# Fitting a minibinder to a DUF1643 protein

How do you grip a surface that is both oily and charged? This site mixes leucines and prolines with acidic and basic side chains, much of it on loops. A binder has to cover the nonpolar parts while compensating any polar group it takes away from water.

Our target is a DUF1643 domain-containing protein from Gluconobacter cerinus: GWGVMGMKAVISECGTYRYRLERTVGEGSKTVVWIMVNPSTADHQQDDATIRRLIGFTRRLGGGRLVVVNKFAFRATDVAELEDAVDPAGPDNESHIVAAMKEADLCVVGWGKLDKLPLSLRNAYDSVCKIAADIDMPLTCLAINKDGSPRHPLFVSSDAELLPWPAPTEGRP

We start from this 76-residue minibinder: MSEREAEDRRLFRLVFRLAREEAATSKRRKRYSLADIKFMAKIIFFNVIFRARRTGDSSPEALEAVARRLVRRFFR

Backbone model:
């Protein structure tokens, strides 16, 4: 598959955090930034499946480069482990999110259902929304879950269309 | 600027023009700012590319047809 050539990752010295993953995926000039929940430490098969999905979507969107950042840079197999982490976001993570958003031609969020997170972390994505608003970067997603969260790309059909995120409010005054 | 970039710019300008026209004639009661129109055009532009790559038809006529269909849908 794609992604071997031009692969770059920003990992903390101790290996605890992955702040950024970057891939050259084609000839296009566009950069697609994906904002996800957290990087996995699972065996390579699970991580490969998510990244392979993002590569496919990025190529179909006309992107030549993808960048993955996460709200929680803490590397964990199960998001429940984030509750036990002292700092699940990571001390350098916000600056990487800002930098990635500033590079994006298209910024796609896909962190999944909120009920998968420990209760104490369910408001964490507000900071991503604040960063996006501060730099005037509109967000998109591939699908919206019933709870209003952006659906994780593994659970989206290959026919999915881009949507504004969050869903527009109807009934303007 | 590469040939791909030039083609992308032409497609985006088409989509943006169609979006401005549709926003101006929309029967909905919403008012669209220029920033809103530009953002929606960006989403439509990427969707046109996505559909073209999925179907394998990127002829100018096919791209324009898809763009017109999506603009009408997104500004309803």
């Amino acid at each position: 598959g794609w992604g071997v050539m031009g692969m770059k990752a920003v990992i903390s010295e101790c290996g605890t955090y992955r702040y950024r993953l970057e891939r050259t995926v084609g000839e296009g000039s566009k950069t697609v930034v994906w904002i996800m929940v957290n990087p996995s430490t699972a065996d390579h098969q699970q991580d490969d499946a998510t990244i392979r999905r993002l590569i496919g979507f990025t190529r179909r969107l006309g992107g030549g480069r993808l960048v993955v950042v996460n709200k929680f840079a803490f590397r964990a197999t199960d998001v429940a482990e984030l509750e036990d982490a002292v700092d699940p976001a990571g001390p350098d993570n916000e600056s990487h999110i800002v930098a990635a958003m500033k590079e994006a031609d298209l910024c796609v969020v896909g962190w999944g259902k909120l009920d998968k997170l420990p209760l104490s972390l369910r408001n964490a994505y507000d900071s991503v929304c604040k960063i996006a608003a501060d730099i005037d970067m509109p967000l998109t997603c591939l699908a919206i879950n019933k709870d209003g969260s952006p659906r994780h790309p593994l659970f989206v059909s290959s026919d999915a269309e881009l949507l504004p995120w969050p869903a527009p409010t109807e009934g303007r005054p | 600027m590469s040939e791909r970039e030039a083609e992308d710019r032409r497609l985006f300008r088409l989509v943006f023009r169609l979006a401005r026209e549709e926003a101006a004639t929309s029967k909905r009661r919403k008012r669209y700012s220029l920033a809103d129109i530009k953002f929606m055009a960006k989403i439509i532009f990427f969707n046109v590319i996505f559909r073209a790559r999925r179907t394998g038809d990127s002829s100018p006529e096919a791209l324009e047809a898809v763009a017109r269909r999506l603009v009408r849908r997104f500004f309803r």

Every structure here is a model, and computation rather than experiment decides whether a swap helps, hurts or leaves binding alone. Each candidate is built on the best design so far, which we call the reference, and compared with it.

At the outset, the binder's second helix supplies most of the contacts, running from Phe39 to Arg54. Its first helix reaches the target through Glu5, and its third through Arg73.

## 1. F46M and F50I

With F46M and F50I, predicted affinity is far lower than the reference's. In the reference, the binder's Phe46 rests on target Leu61, Leu106 and Leu162. Its Phe50 lies against target Phe57, Arg60, Leu61 and Asp159, with a backbone hydrogen bond to Arg60. The replacements stay nonpolar but lose the flat rings, and no reliable complex emerges. We can't yet apportion the blame.

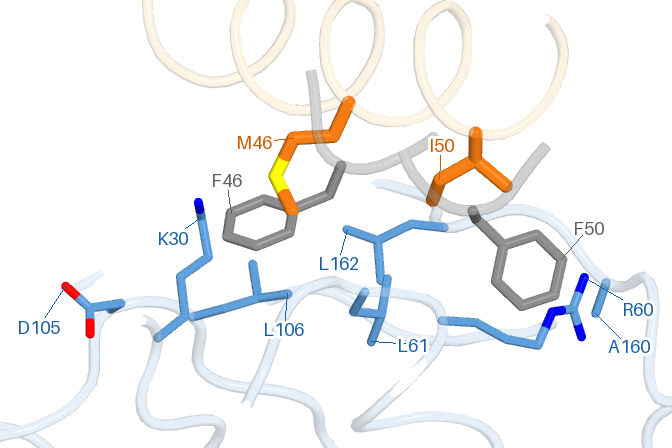
F46M and F50I near target Arg60, Leu61, Leu106 and Leu162, with old side chains in gray, new ones in orange and target residues in blue. In every panel, a dashed line is a polar contact in that particular model; some don't hold up in repeat predictions, and the text doesn't count them.

## 2. F46H and F50K

In the F46H/F50K variant, modelled recognition of the target is much poorer. These same second-helix positions now offer a polar ring to the target's leucines and a positive charge to the neighborhood of its Arg60. Either could be costly, and the binder finds no convincing placement.

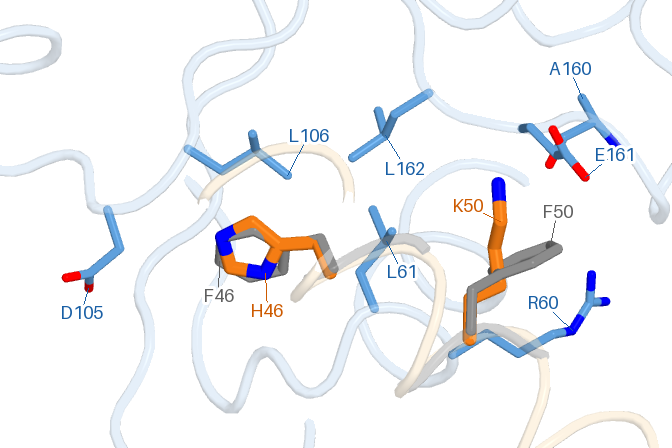
F46H and F50K laid onto the reference pose, near target Arg60, Leu61, Leu106 and Leu162.

## 3. F39E and R54K

With F39E and R54K, the computed association is far weaker than the reference's. The binder's Phe39 covers target Pro138, Thr140 and Pro164, while its Arg54 forms a salt bridge with target Asp159. Lysine keeps that positive charge, so I suspect the glutamate, which would be poorly solvated against prolines. But the pair is untested apart, and there is no dependable structure to inspect.

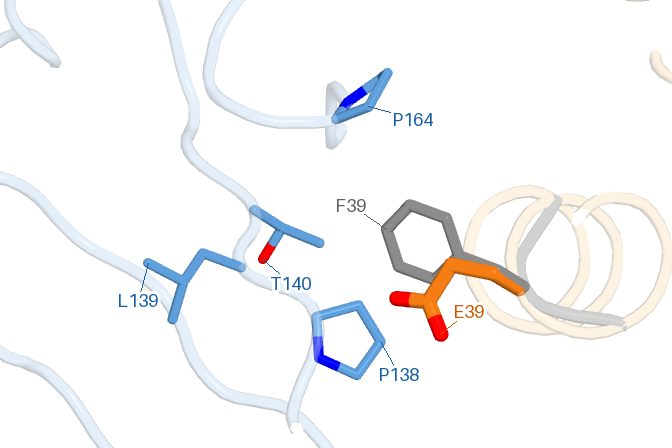
F39E laid onto the reference pose, beside target Pro138, Thr140 and Pro164.

## 4. K42R and R54F

Variant K42R/R54F is predicted to be a compromised binder. In the reference, the binder's Lys42 donates a hydrogen bond to the backbone of target Asp105; arginine here makes no steady contact. Phe54 gives up the salt bridge to target Asp159 and meets target Lys130 instead. The whole binder sits differently, so this new contact belongs to another arrangement.

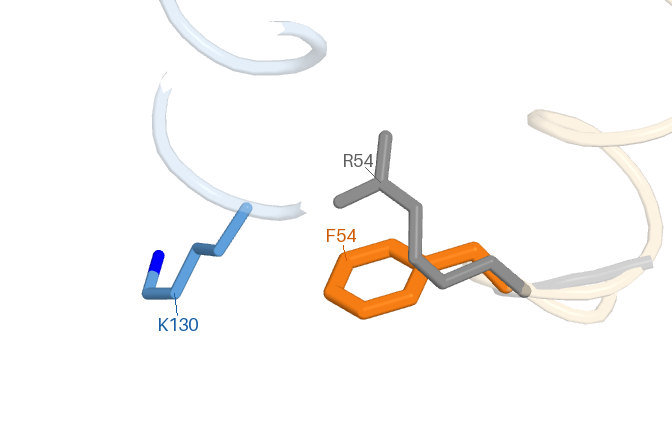
R54F beside target Lys130, with the old binder laid onto the new pose.

## 5. N47K and R73V

N47K with R73V on the target: a large predicted impairment. The binder's Asn47 rests against target Leu162 and hydrogen-bonds to its backbone, while Arg73 pairs with target Glu161. A long lysine may miss the geometry of that short amide, and valine cannot form a salt bridge. With both changed, the model cannot place the binder reliably.

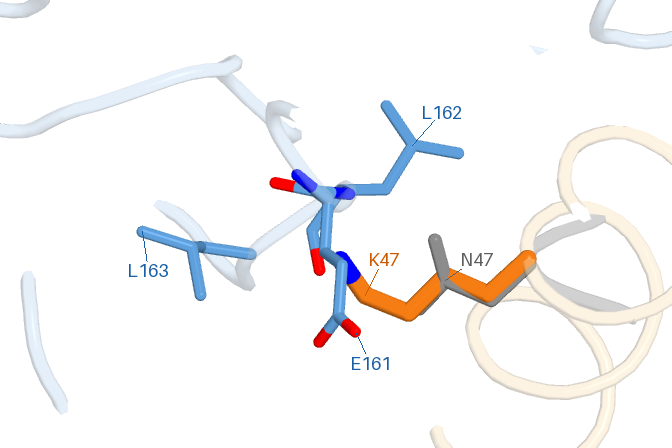
N47K laid onto the reference pose, near target Glu161, Leu162 and Leu163.

## 6. R53L

The bottom line on R53L is much poorer predicted binding, with no trustworthy complex. The binder's Arg53, late in the second helix, lies against target Arg60. Two positive charges look like an awkward match, but arginines can stack their flat guanidinium groups. Leucine may lack the necessary reach or polarity, although this one contact hardly explains so large a loss.

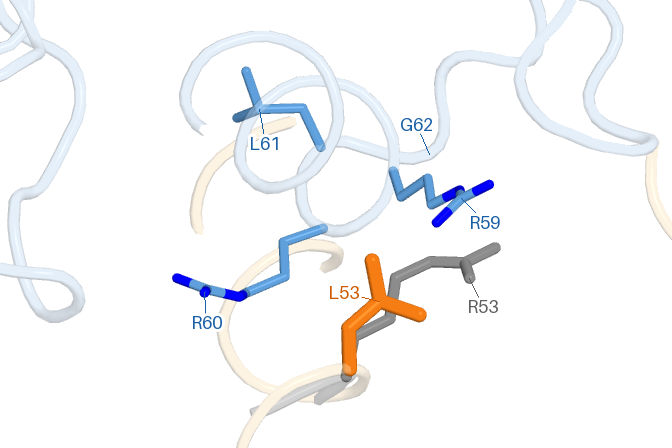
R53L laid onto the reference pose, near target Arg59, Arg60 and Leu61.

## 7. F46I and F50Y

The F46I/F50Y variant's affinity appears, in the model, to be far below the reference's. Isoleucine presents a shorter, branched shape to the target leucines that binder Phe46 covers, and tyrosine adds a hydroxyl to the ring beside target Phe57 and Arg60. No secure pose results, and again the two positions are entangled.

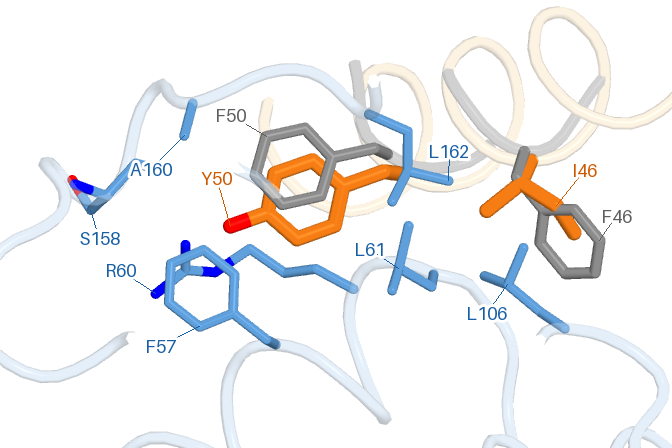
F46I and F50Y laid onto the reference pose, near target Phe57, Arg60, Leu61 and Leu162.

## 8. F46Y

In the F46Y variant, predicted recognition is much poorer. Here we finally have binder position 46 alone, and one added hydroxyl is enough to leave the placement uncertain. Target Leu61, Leu106 and Leu162 have no side-chain hydrogen bonds to offer it. I infer a closely fitted nonpolar patch, which would also suit methionine, histidine and isoleucine less well than phenylalanine.

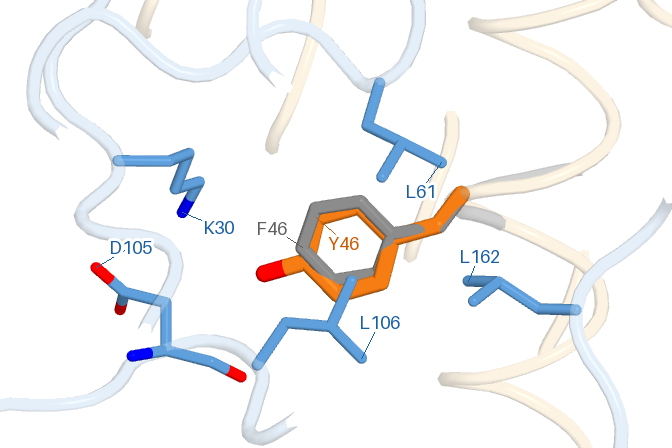
F46Y laid onto the reference pose, among target Leu61, Leu106 and Leu162.

## 9. R53H and R54A

With R53H and R54A, the modelled hold on the target is weaker than the reference's. The binder's two arginines reach target Arg60 and Asp159, respectively, and both replacements are shorter and largely uncharged. The variant has no well-defined pose. That fits a need for arginine's reach at 53, but we can't separate it from the change at 54.

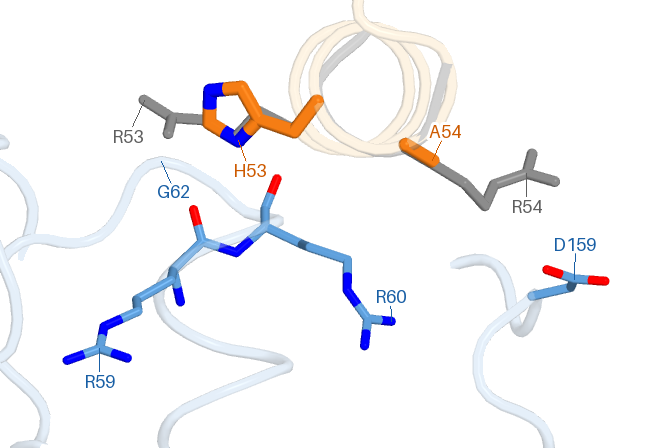
R53H and R54A laid onto the reference pose, near target Arg59, Arg60 and Asp159.

## 10. I43L and F46L

Variant I43L/F46L is predicted to be a badly compromised binder. The binder's Ile43 nestles against target Thr140, Leu162 and Pro164, sharing Leu162 with binder Phe46. Two leucines keep this face oily yet yield no credible complex. Shape therefore seems to matter, though the loss of Phe46 might account for everything.

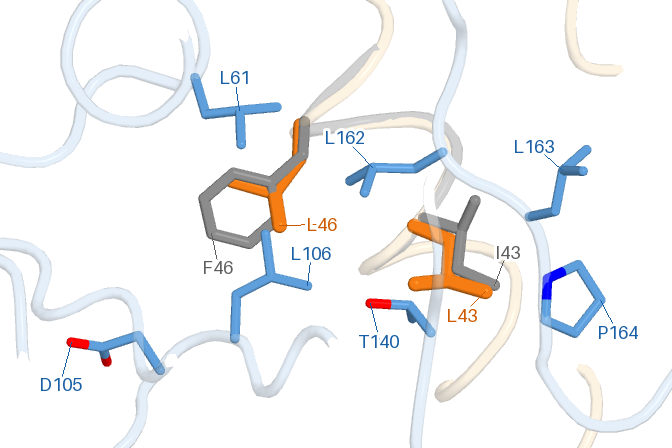
I43L and F46L laid onto the reference pose, near target Leu61, Thr140, Leu162 and Pro164.

## 11. F50A

F50A on the target: a large predicted improvement. Where the binder's Phe50 meets four target residues, alanine only grazes Arg60 and Leu61. Even the salt bridge from binder Arg54 to target Asp159 disappears.

So why the gain? The contacts don't say. Perhaps the ring crowds the site, and removing it lets the helix settle. The other swaps at 50 all kept a bulky side chain, but they also changed Phe46, so they can't test that idea. The F50A design becomes our reference.

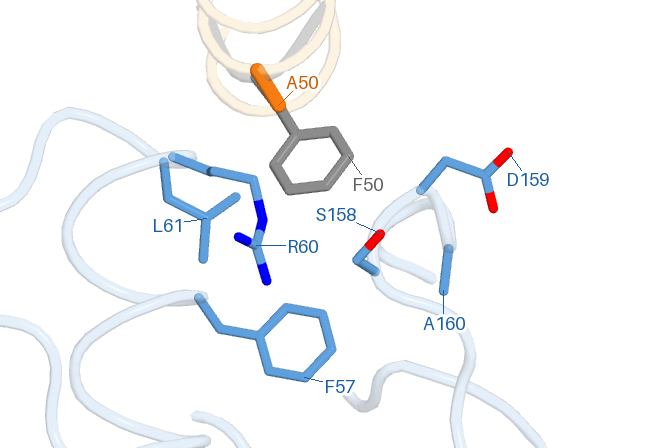
F50A near target Phe57, Arg60, Leu61 and Asp159.

## 12. Y32F and F74D

The bottom line on Y32F with F74D is improved predicted binding. The binder's Tyr32, in a loop, has no steady target contact, whereas phenylalanine settles against target Arg172. On the third helix, binder Phe74 only brushes target Glu161, Leu162 and Leu163, and aspartate makes no lasting contact. The new loop contact may help, as may shedding a little-used oily group. We carry both swaps forward.

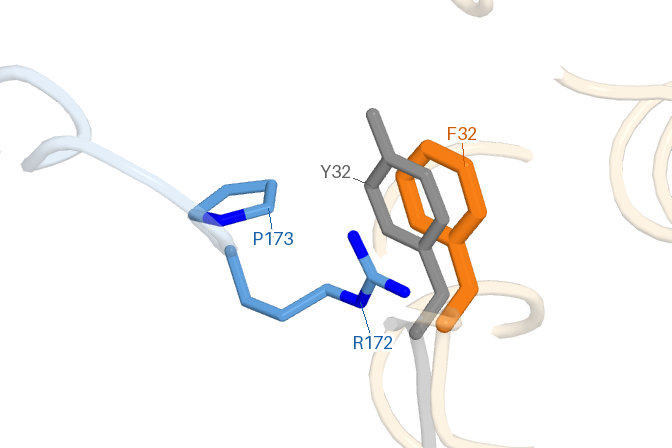
Y32F beside target Arg172 and Pro173.

## 13. R29M and I49F

With R29M and I49F, affinity is expected to be lower than the reference's. The binder's loop loses Arg29's faint contact with target Glu170. On the second helix, Phe49 presses against target Leu61 and Gly62, which Ile49 only skims. Binder Asp8 also gains hydrogen bonds to target Ser29, and binder Phe46 reaches target Asp105. These gains don't explain the decline; lost charge attraction or crowding might. We keep the reference.

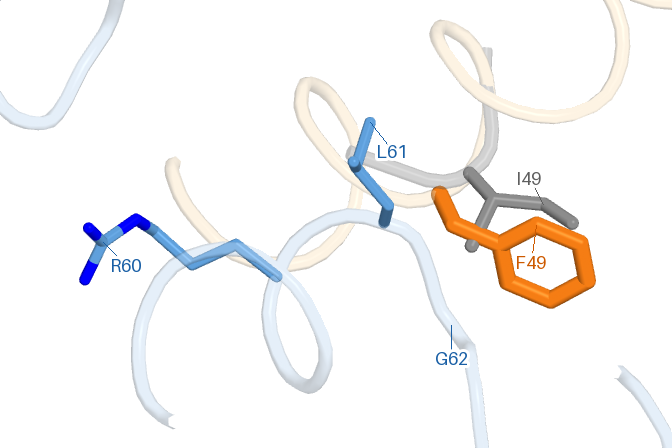
I49F beside target Arg60, Leu61 and Gly62.

## 14. I43F and R73G

In the I43F/R73G variant, computed recognition is much poorer, with no reliable pose. Phenylalanine may be too large for binder Ile43's place against target Thr140, Leu162 and Pro164. Glycine removes binder Arg73's salt bridge to target Glu161 and may loosen the third helix. Neither position has been changed alone, so both remain suspects.

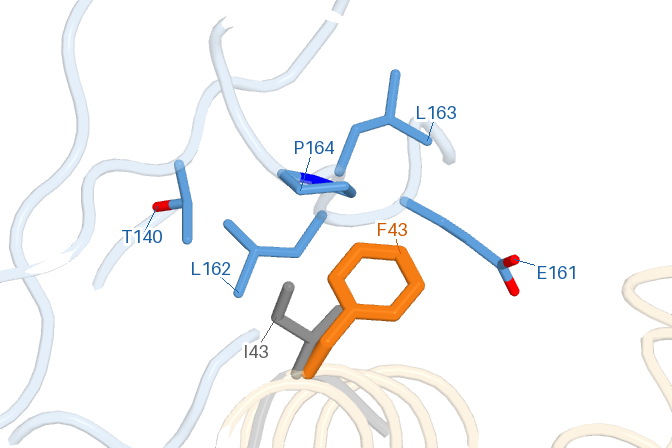
I43F laid onto the reference pose, near target Thr140, Leu162 and Pro164.

## 15. K30R

With K30R, the predicted association is about as strong as the reference's. At this binder loop position, lysine and arginine both lie against target Gly171. Either long, positive side chain seems to serve, and the reference keeps its lysine.

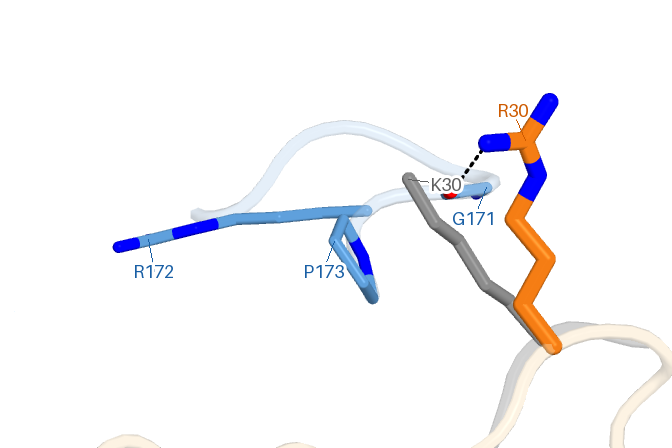
K30R near target Gly171, Arg172 and Pro173.

## 16. T25V

Variant T25V is modelled as roughly equivalent to the reference. Valine replaces a hydroxyl with a methyl on the binder's first helix, and neither residue makes steady contact with the target. That probably explains the indifference, and Thr25 stays.

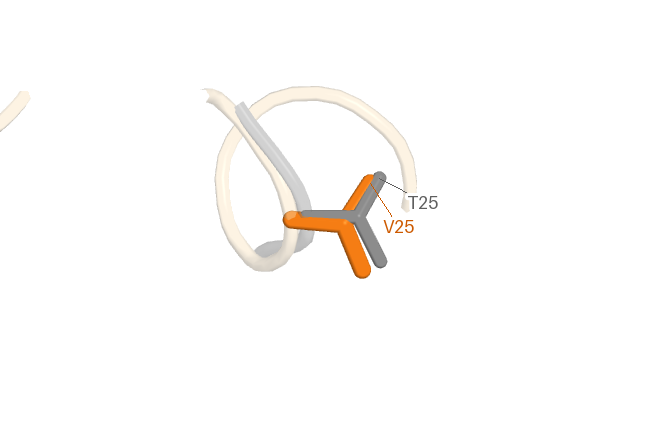
T25V, with no target residue close enough to be drawn.

## 17. E5D and M40L

E5D with M40L on the target: a predicted improvement. On the binder's first helix, Glu5 only grazes target Ser29. The shorter aspartate sits against target Gly28 and hydrogen-bonds to both the backbone and side chain of Ser29. On the second helix, Leu40 gives up Met40's contact with target Pro173.

Elsewhere, binder Asp8 meets target Lys30, binder Ile49 rests on target Leu61, and binder Arg53 hydrogen-bonds to the backbone of target Arg59. Aspartate's fit to the loop is an appealing explanation, but the swaps arrive together, and we keep both.

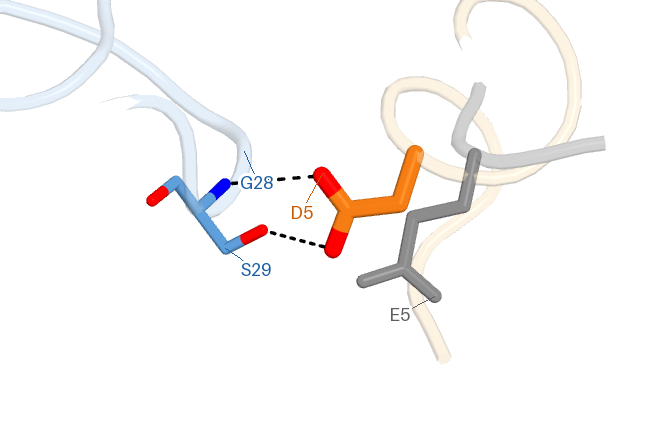
E5D beside target Gly28 and Ser29.

## What this target wants

The best design carries E5D, Y32F, M40L, F50A and F74D. It is predicted to bind far better than the starting design, with a confidently modelled interface.

Here is its sequence: MSERDAEDRRLFRLVFRLAREEAATSKRRKRFSLADIKFLAKIIFFNVIARARRTGDSSPEALEAVARRLVRRDFR

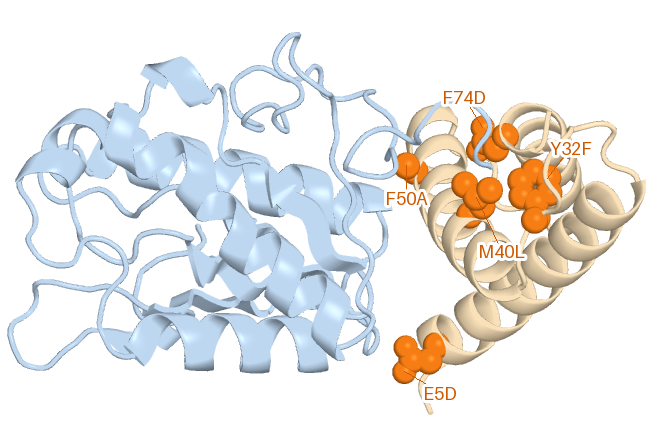
The final complex, with the target in pale blue, the binder in pale orange and side chains that differ from the start as orange spheres.

The predictions favor a closely fitted nonpolar face on the binder's second helix. Its clearest requirement is Phe46, against target Leu61, Leu106 and Leu162. Binder Phe39 and Ile43 extend that face over target Pro138, Thr140 and Pro164, though the evidence for them comes from paired swaps. At binder position 50, small alanine is strongly preferred to phenylalanine.

Around this face, the models favor polar groups with the right reach. Binder Lys42, Asn47 and Arg53 hydrogen-bond to the target backbone at Asp105, Leu162 and Arg59, respectively, with Arg53 the only one tested alone. Binder Arg51 and Arg73 pair with target Glu161, whereas Arg54's salt bridge appears dispensable. At the edges, the favored design puts Asp5 at target Ser29 and Phe32 on target Pro173.

The predictions argue against replacing binder Phe46, even with tyrosine, against trading Arg53 for leucine, and, more tentatively, against putting a charge on the target's proline patch. They also warn against adding bulk just to make contacts: the largest computed gain here comes from taking a ring away.